# Substitutions in a minibinder against a bacterial DUF2442 domain-containing protein

Target, a bacterial DUF2442 domain-containing protein: MFLASEQTIQAERVWIESRWICIRLQDEREIRFPAHKNKRLAKASSEQLAEVELICGGTGLHWASLDEDLSVVGILEGRLG

Starting binder: QIDFRRLLSYGELLHKSEHIEGYLARVGEIWYLVVIMSSEDSYIETIYPSKSKEALLRYLEEIV

Predicted complex (target, then binder):
Amino acid sequence: MFLASEQTIQAERVWIESRWICIRLQDEREIRFPAHKNKRLAKASSEQLAEVELICGGTGLHWASLDEDLSVVGILEGRLG
Amino acid sequence: QIDFRRLLSYGELLHKSEHIEGYLARVGEIWYLVVIMSSEDSYIETIYPSKSKEALLRYLEEIV
Repeated sequence: MFLASEQTIQAERVWIESRWICIRLQDEREIRFPAHKNKRLAKASSEQLAEVELICGGTGLHWASLDEDLSVVGILEGRLG
Repeated sequence: QIDFRRLLSYGELLHKSEHIEGYLARVGEIWYLVVIMSSEDSYIETIYPSKSKEALLRYLEEIV
């Protein structure tokens, strides 16, 4: 909360649970959103969803087979694509 | 590992509005605030752990 306004918010781990994108942040928060709230992820197979990788030091998520990127800060602000 | 669905099932509802719900639960010595933010185009669930219940309550008041 206090110094939580630092401009760098980084994911430590990302994984998929039943078509939910789940993110563990380095500050120990956990964030989850359903794939159907993003147009490309909604159409993806579960196997494609599971390909998600952290990029840019954990500031972004990347799905190579879908050519989709999401920013962690963007997700926190409700921008799911 | 903390099961997000279980926190929601037995957590105490602290706030509920059209776009924000907040639940508070405790597991052992750790408190968990679960915040659900939703709109037509977005749905996000966040779990915030803390040893301080009061810190979580203040955080919830700041975002509601």

All structures and effects on binding described here were computed, and none was measured in an experiment.

## 1. E40D+I44D

The sequence containing E40D+I44D was predicted to bind the target far more loosely than the starting design. Binder I44, on strand 4, had rested against target L80, while the loop residue E40 only grazed target K37. The mutant could not be placed reliably on the target. A charge at a hydrophobic contact was the likelier cause, although the two substitutions were not separated. Neither was kept.

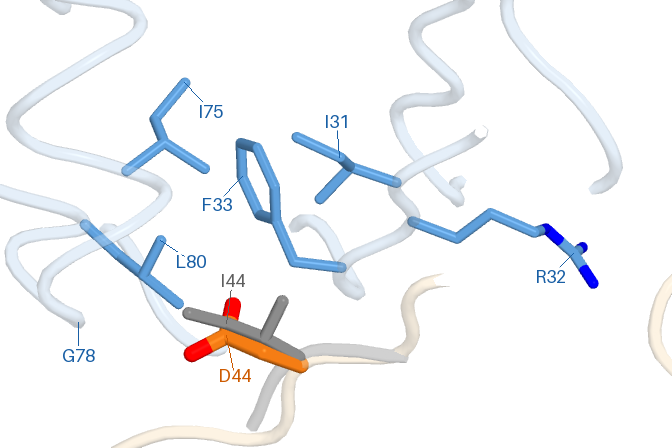
I44D laid onto the earlier design's pose near target I31, F33, I75 and L80, with the old side chain gray, the new one orange and target residues blue. The close-ups each come from a single predicted structure, whose polar contacts are dashed; a bond that most other predictions lack is treated as absent in the text.

## 2. S42D

According to the model, S42D likely diminished binding greatly, and it was dropped. Binder S42, on strand 4, had sat against target G78 and hydrogen-bonded to its backbone. With aspartate, no dependable binding arrangement emerged. A carboxylate is larger than a hydroxyl and cannot donate a hydrogen bond, which may make it a poor fit so near the target's main chain.

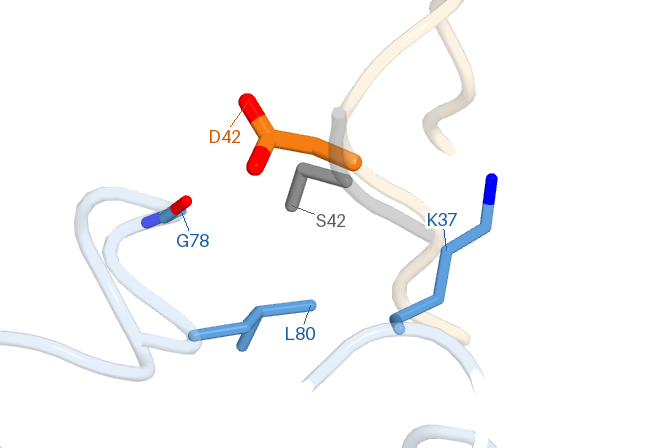
S42D with target K37, G78 and L80.

## 3. S42L

The modeled complex with the S42L variant was much looser than that of the running best, still the starting design. Leucine removed the hydroxyl that had bonded to target G78, and the binder's placement again became uncertain. Since charged and hydrophobic replacements both fared badly, this position probably needed serine's small size, its hydrogen bond, or both.

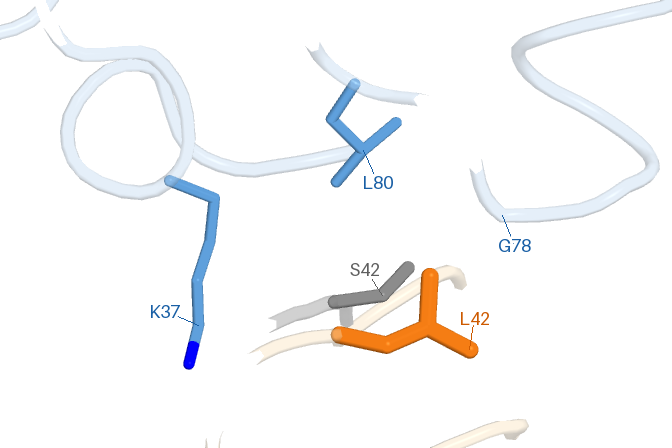
S42L with target K37, G78 and L80.

## 4. Q1S+I44V

With Q1S+I44V built in, the binder was predicted to be a tighter partner and became the running best. Binder V44 kept the contact with target L80. Q1 had made no lasting contact, whereas S1 brushed target W15, E17 and E30; meanwhile, binder T46 eased away from target R29. Valine preserves isoleucine's hydrophobic, strand-favoring character in a smaller volume, but the gain could not be assigned to either substitution alone.

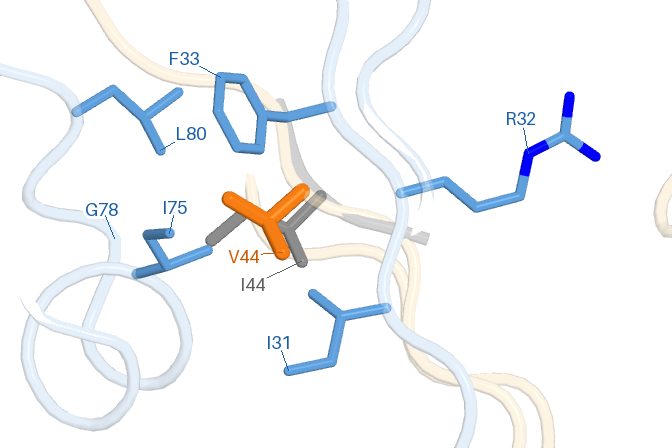
I44V with target I31, F33, I75 and L80.

## 5. T46V

The sequence that added T46V was computed to bind far more tightly and was carried forward. Binder T46, on strand 4, had only skimmed target R29, E30, I31 and L76. V46 packed against R29, while binder V44 gained contact with target I75 and binder E45 formed a salt bridge with target R32, as in the starting design. Valine has nearly threonine's shape, with a methyl in place of the hydroxyl, so it plausibly cost less to bury beside these largely nonpolar surfaces.

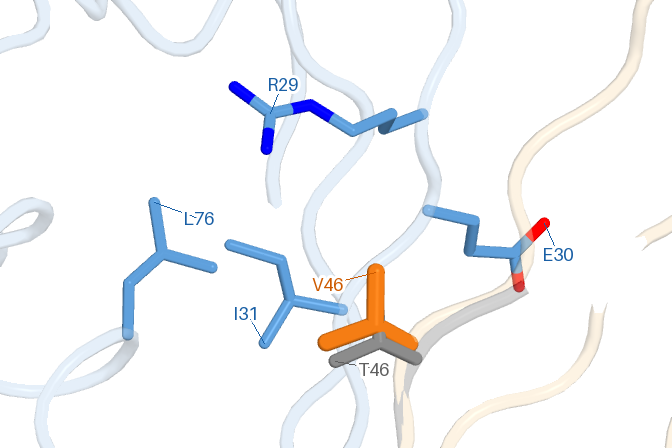
T46V with target R29, E30, I31 and L76.

## 6. R5D

The model suggested that R5D had little effect on binding, and it was not kept. On helix 1, binder R5 had lightly touched target W20, whereas D5 formed a salt bridge with target R32. Binder S1 and I2 also gained contacts with target W15 and E30, respectively. The new ion pair may only have repaid the cost of taking its charges out of water.

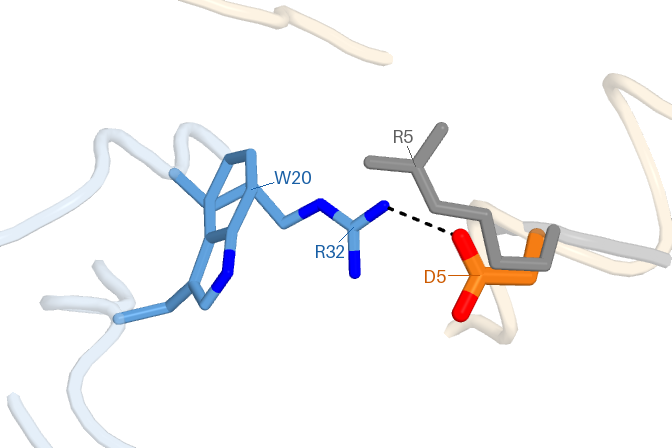
R5D with target W20 and R32.

## 7. L56F

The complex with the L56F variant was predicted to be far weaker than that of the running best, so leucine stayed. Neither side chain at this helix 2 position made steady contact with the target, and binder S1 even gained a hydrogen bond to target E17. The contacts did not explain the loss, though the larger ring may have disturbed the binder's own packing.

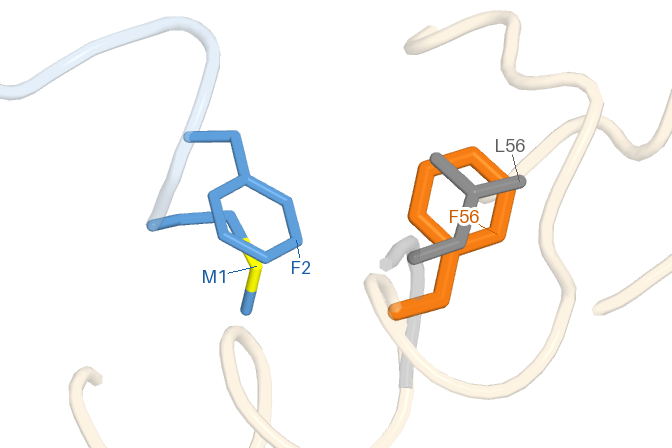
L56F with target M1 and F2.

## 8. S39I

Introducing S39I left the binder an essentially unchanged partner in the prediction. Binder S39, on strand 3, had grazed target K37, and I39 made no stable contact. The added hydrophobic surface apparently had nothing on the target to cover, and serine was retained.

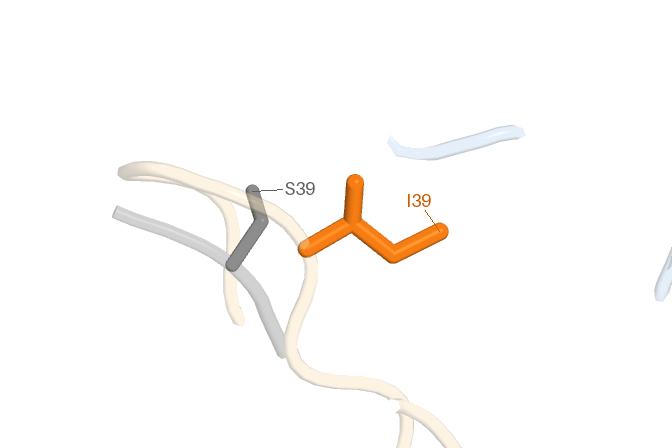
S39I, with no target residue near enough to be drawn.

## 9. Y59R

The sequence containing Y59R bound about as tightly in the model and was set aside. Binder Y59, on helix 2, had leaned on target F2 and hydrogen-bonded to target R29. R59 instead put a like charge beside R29, while binder V46 gained packing with target L76, and binder I47 with target E30 and R32. These changes may have offset one another.

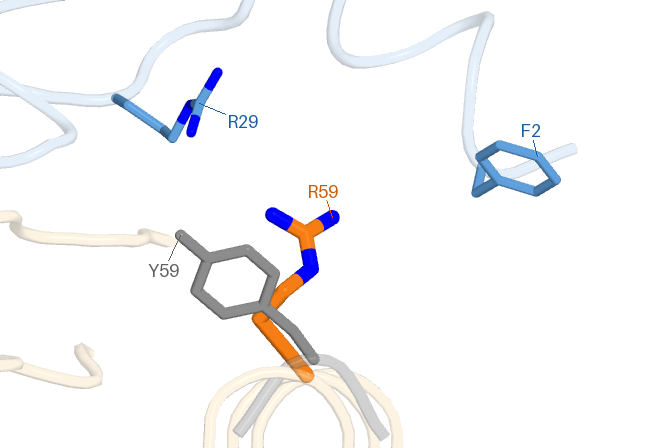
Y59R with target F2 and R29.

## 10. V46R

By the model's account, V46R likely weakened binding severely, and it was rejected. Binder V46 had lain against target R29, but the mutant had no trustworthy docked position. A long, positive side chain probably suited neither R29 nor the nearby hydrophobic target residues I31 and L76, consistent with valine's advantage over threonine.

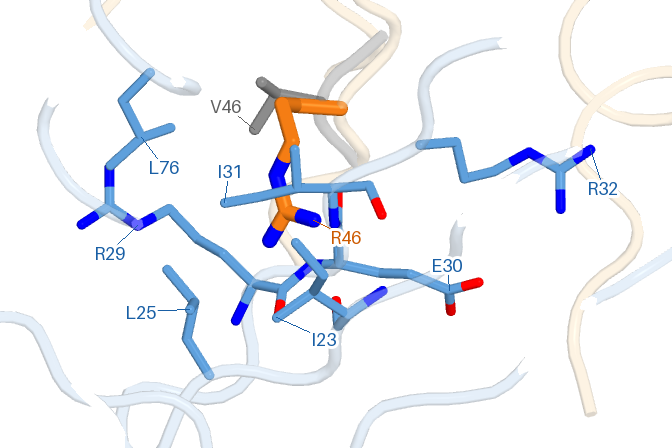
V46R laid onto the earlier design's pose near target R29, E30, I31 and L76.

## 11. A55I

The predicted complex with the A55I variant was about as tight as that of the running best, which stayed in place. Neither alanine nor isoleucine at this helix 2 position engaged the target consistently, so the extra bulk seemed to offer the interface nothing.

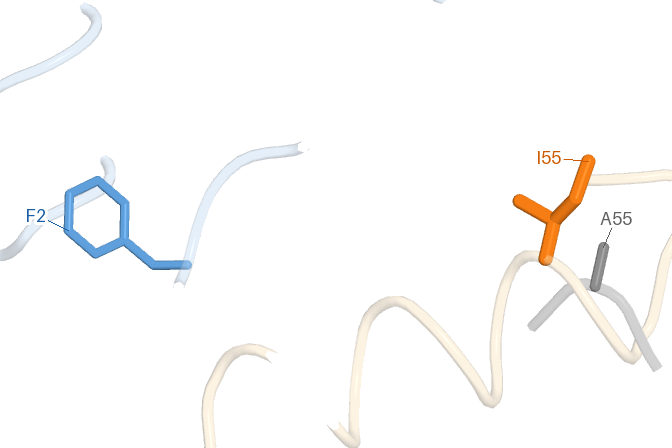
A55I with target F2.

## 12. Y48W

With Y48W engineered in, the binder was expected to be much the same partner, and tyrosine stayed. Both rings packed from strand 4 onto target R29. Binder S1 gained contacts with target W15 and E17, while binder Y59 lost its hydrogen bond to R29. Tyrosine seemingly covered that arginine well enough already.

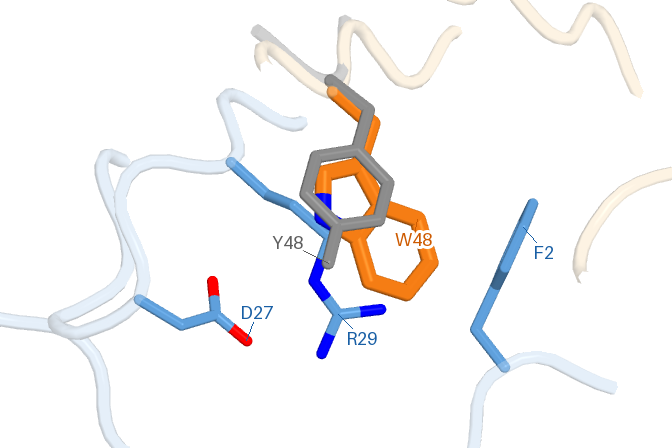
Y48W with target F2, D27 and R29.

## 13. S42D+V44W

The sequence containing S42D+V44W was predicted to bind far more loosely and was discarded. Binder D42 touched target L80 but lost serine's hydrogen bond to G78. W44 exchanged valine's packing on target I75 and L80 for contacts with L76, E77 and G78, and hydrogen-bonded to the backbone of I75 and L76. Binder D41 gained a backbone hydrogen bond to target K37, but the salt bridge from binder E45 to target R32 disappeared.

The new contacts may have reflected a displaced strand. Because S42D had been very damaging alone, tryptophan's share of the loss remained unknown.

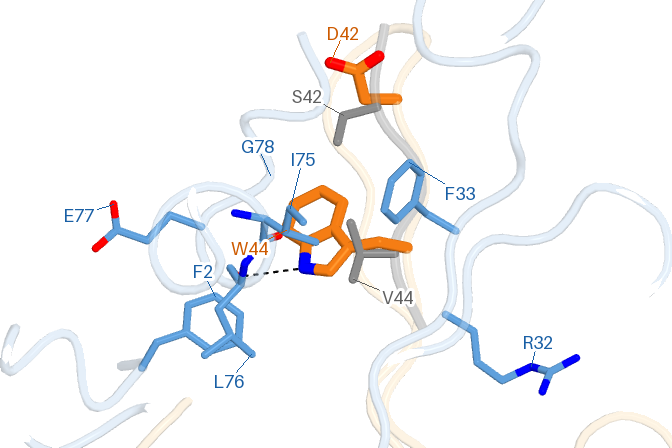
S42D+V44W with target R32, I75, L76, E77 and G78.

## 14. I47A

The model indicated that I47A likely enhanced binding, and this mutant became the running best. Binder A47 kept the main-chain hydrogen bond between strand 4 and target E30. Binder I2 now packed against E30 and made a backbone hydrogen bond to it, and binder S1 settled onto target W15, although binder Y59 lost its hydrogen bond to target R29. The shorter side chain may have made room for the binder's N-terminus. Similar N-terminal contacts had appeared with R5D without benefit, however, so they were at most a partial explanation.

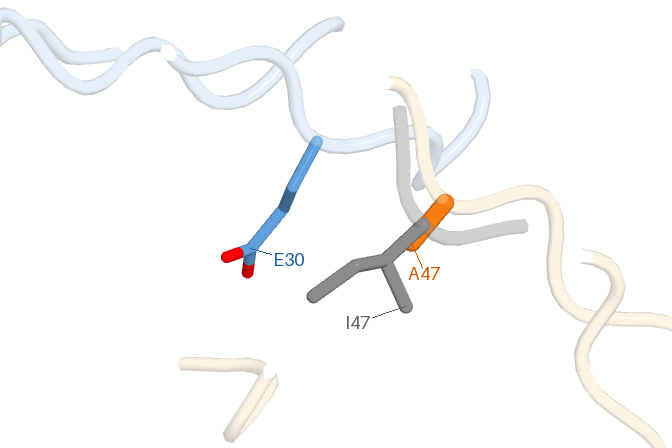
I47A with target E30.

## 15. Y48M

The computed complex with the Y48M variant held about as tightly as the running best, and the substitution was not adopted. Binder M48 lay against target R29 as tyrosine had. Together with Y48W, this suggested that packing here did not depend on an aromatic ring.

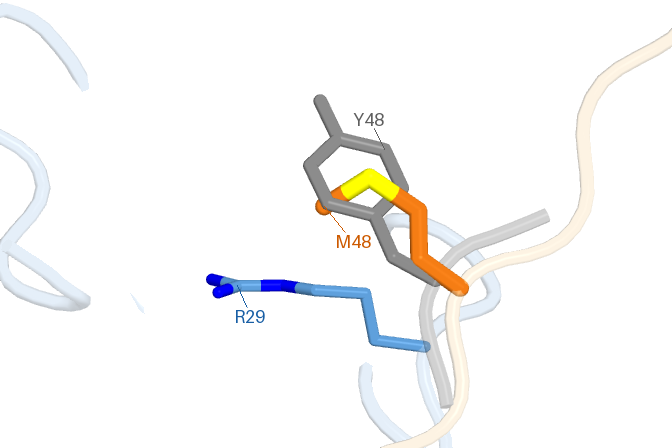
Y48M with target R29.

## 16. M37L

Building in M37L gave a partner of similar predicted strength, so methionine remained. Both side chains, on binder strand 3, only brushed target L76. A conservative exchange at such a marginal contact presumably changed little.

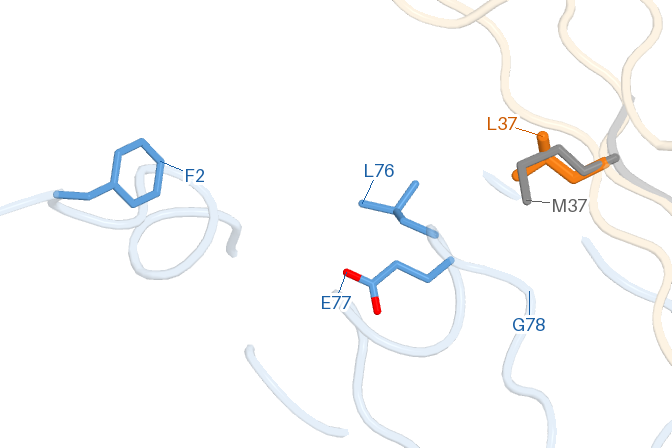
M37L with target F2, L76, E77 and G78.

## 17. M37R+E45I

The sequence containing M37R+E45I bound with roughly unchanged tightness in the model and was not carried forward. Binder R37 lost the light touch on target L76. I45 gave up the salt bridge and packing with target R32, but kept the main-chain hydrogen bond to it and the contact with target W20. Elsewhere, binder I2 gained a backbone hydrogen bond to R32, binder V46 shifted from target L76 to R29, and binder Y48 reached target F2. The salt bridge thus appeared dispensable, at least alongside these other changes.

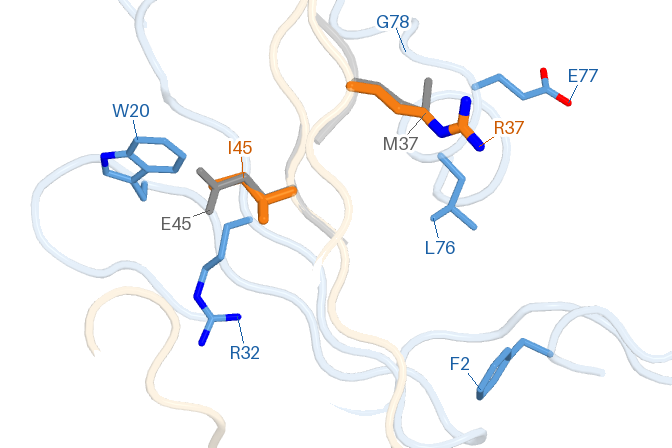
M37R+E45I with target W20, R32 and L76.

## 18. E40R

Judging from the model, E40R likely left binding about the same, and it was not kept. Either residue in this binder loop only grazed target K37, which may be why the charge reversal was tolerated. Binder R5 also came near the like charge of target R32, without an evident net penalty.

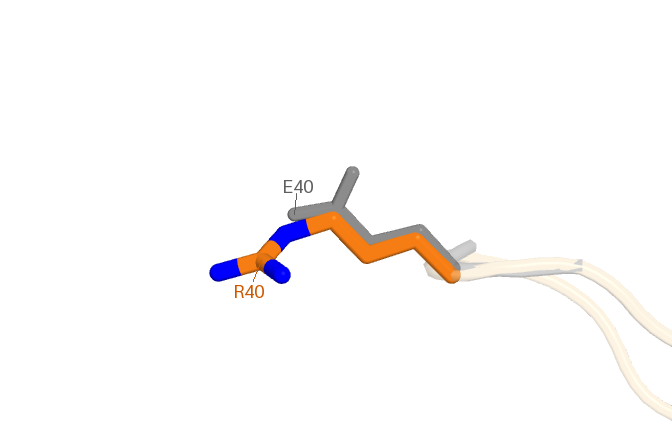
E40R, with no target residue near enough to be drawn.

## 19. Y59I

The complex with the Y59I variant was predicted to be about as tight as that of the running best, which was retained. Binder Y59 by then made only glancing contact with target R29, and I59 made no steady contact. Binder R5 again approached target R32. As with Y59R, the tyrosine appeared replaceable.

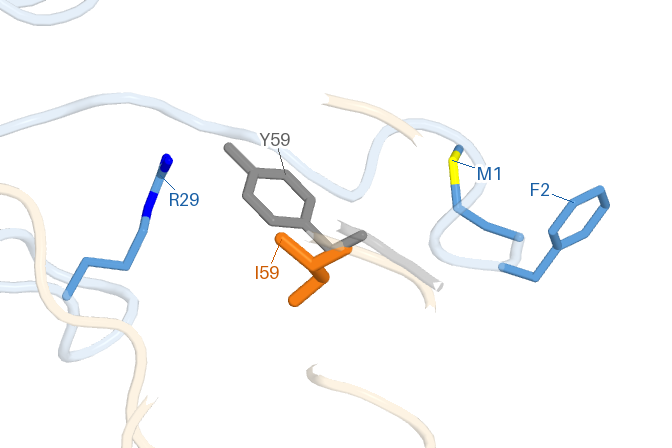
Y59I with target M1, F2 and R29.

## The best design and what the predictions favored

The best design carried Q1S+I44V+T46V+I47A and was predicted to bind far better than the start, with a confidently modeled interface.

Final binder: SIDFRRLLSYGELLHKSEHIEGYLARVGEIWYLVVIMSSEDSYVEVAYPSKSKEALLRYLEEIV

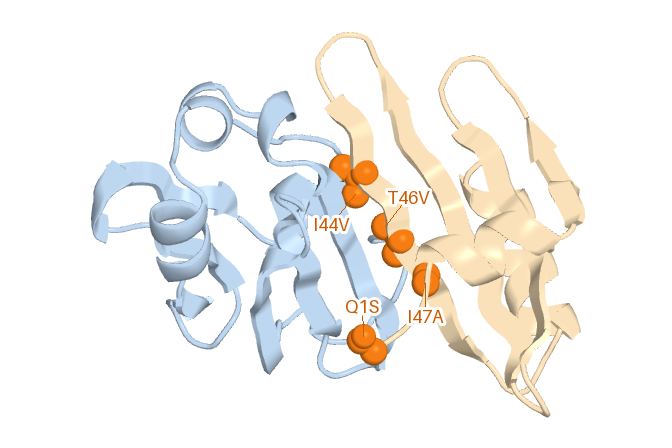
The whole final complex, with the target pale blue, the binder pale orange and the side chains that differ from the start as orange spheres.

Binder strand 4 carried the modeled interface, pairing its backbone at positions 45 and 47 with target R32 and E30. Binder Y43 covered target W20, P34 and K37, and binder P49 met target E28 and R29. From helix 1, F4 rested on target E30 and R32, while binder S1 and I2 reached target W15 and E30. I2, F4, Y43 and P49 were never varied, so their importance was inferred from contacts alone.

The predictions favored serine at binder position 42 against the backbone of target G78, and compact hydrophobic side chains at 44 and 46, where valines met target I75 and L80, and I31 and L76, respectively. They preferred alanine to isoleucine at 47. Position 48 accepted several large side chains, position 45 tolerated isoleucine in a double mutant, and the substitutions tried at 5, 37, 39, 40, 55 and 59 made little difference. The predictions argued against aspartate or leucine at 42, polar or charged residues at 46, and phenylalanine at 56. Less certainly, since both came in double mutants, they also disfavored aspartate or tryptophan at 44.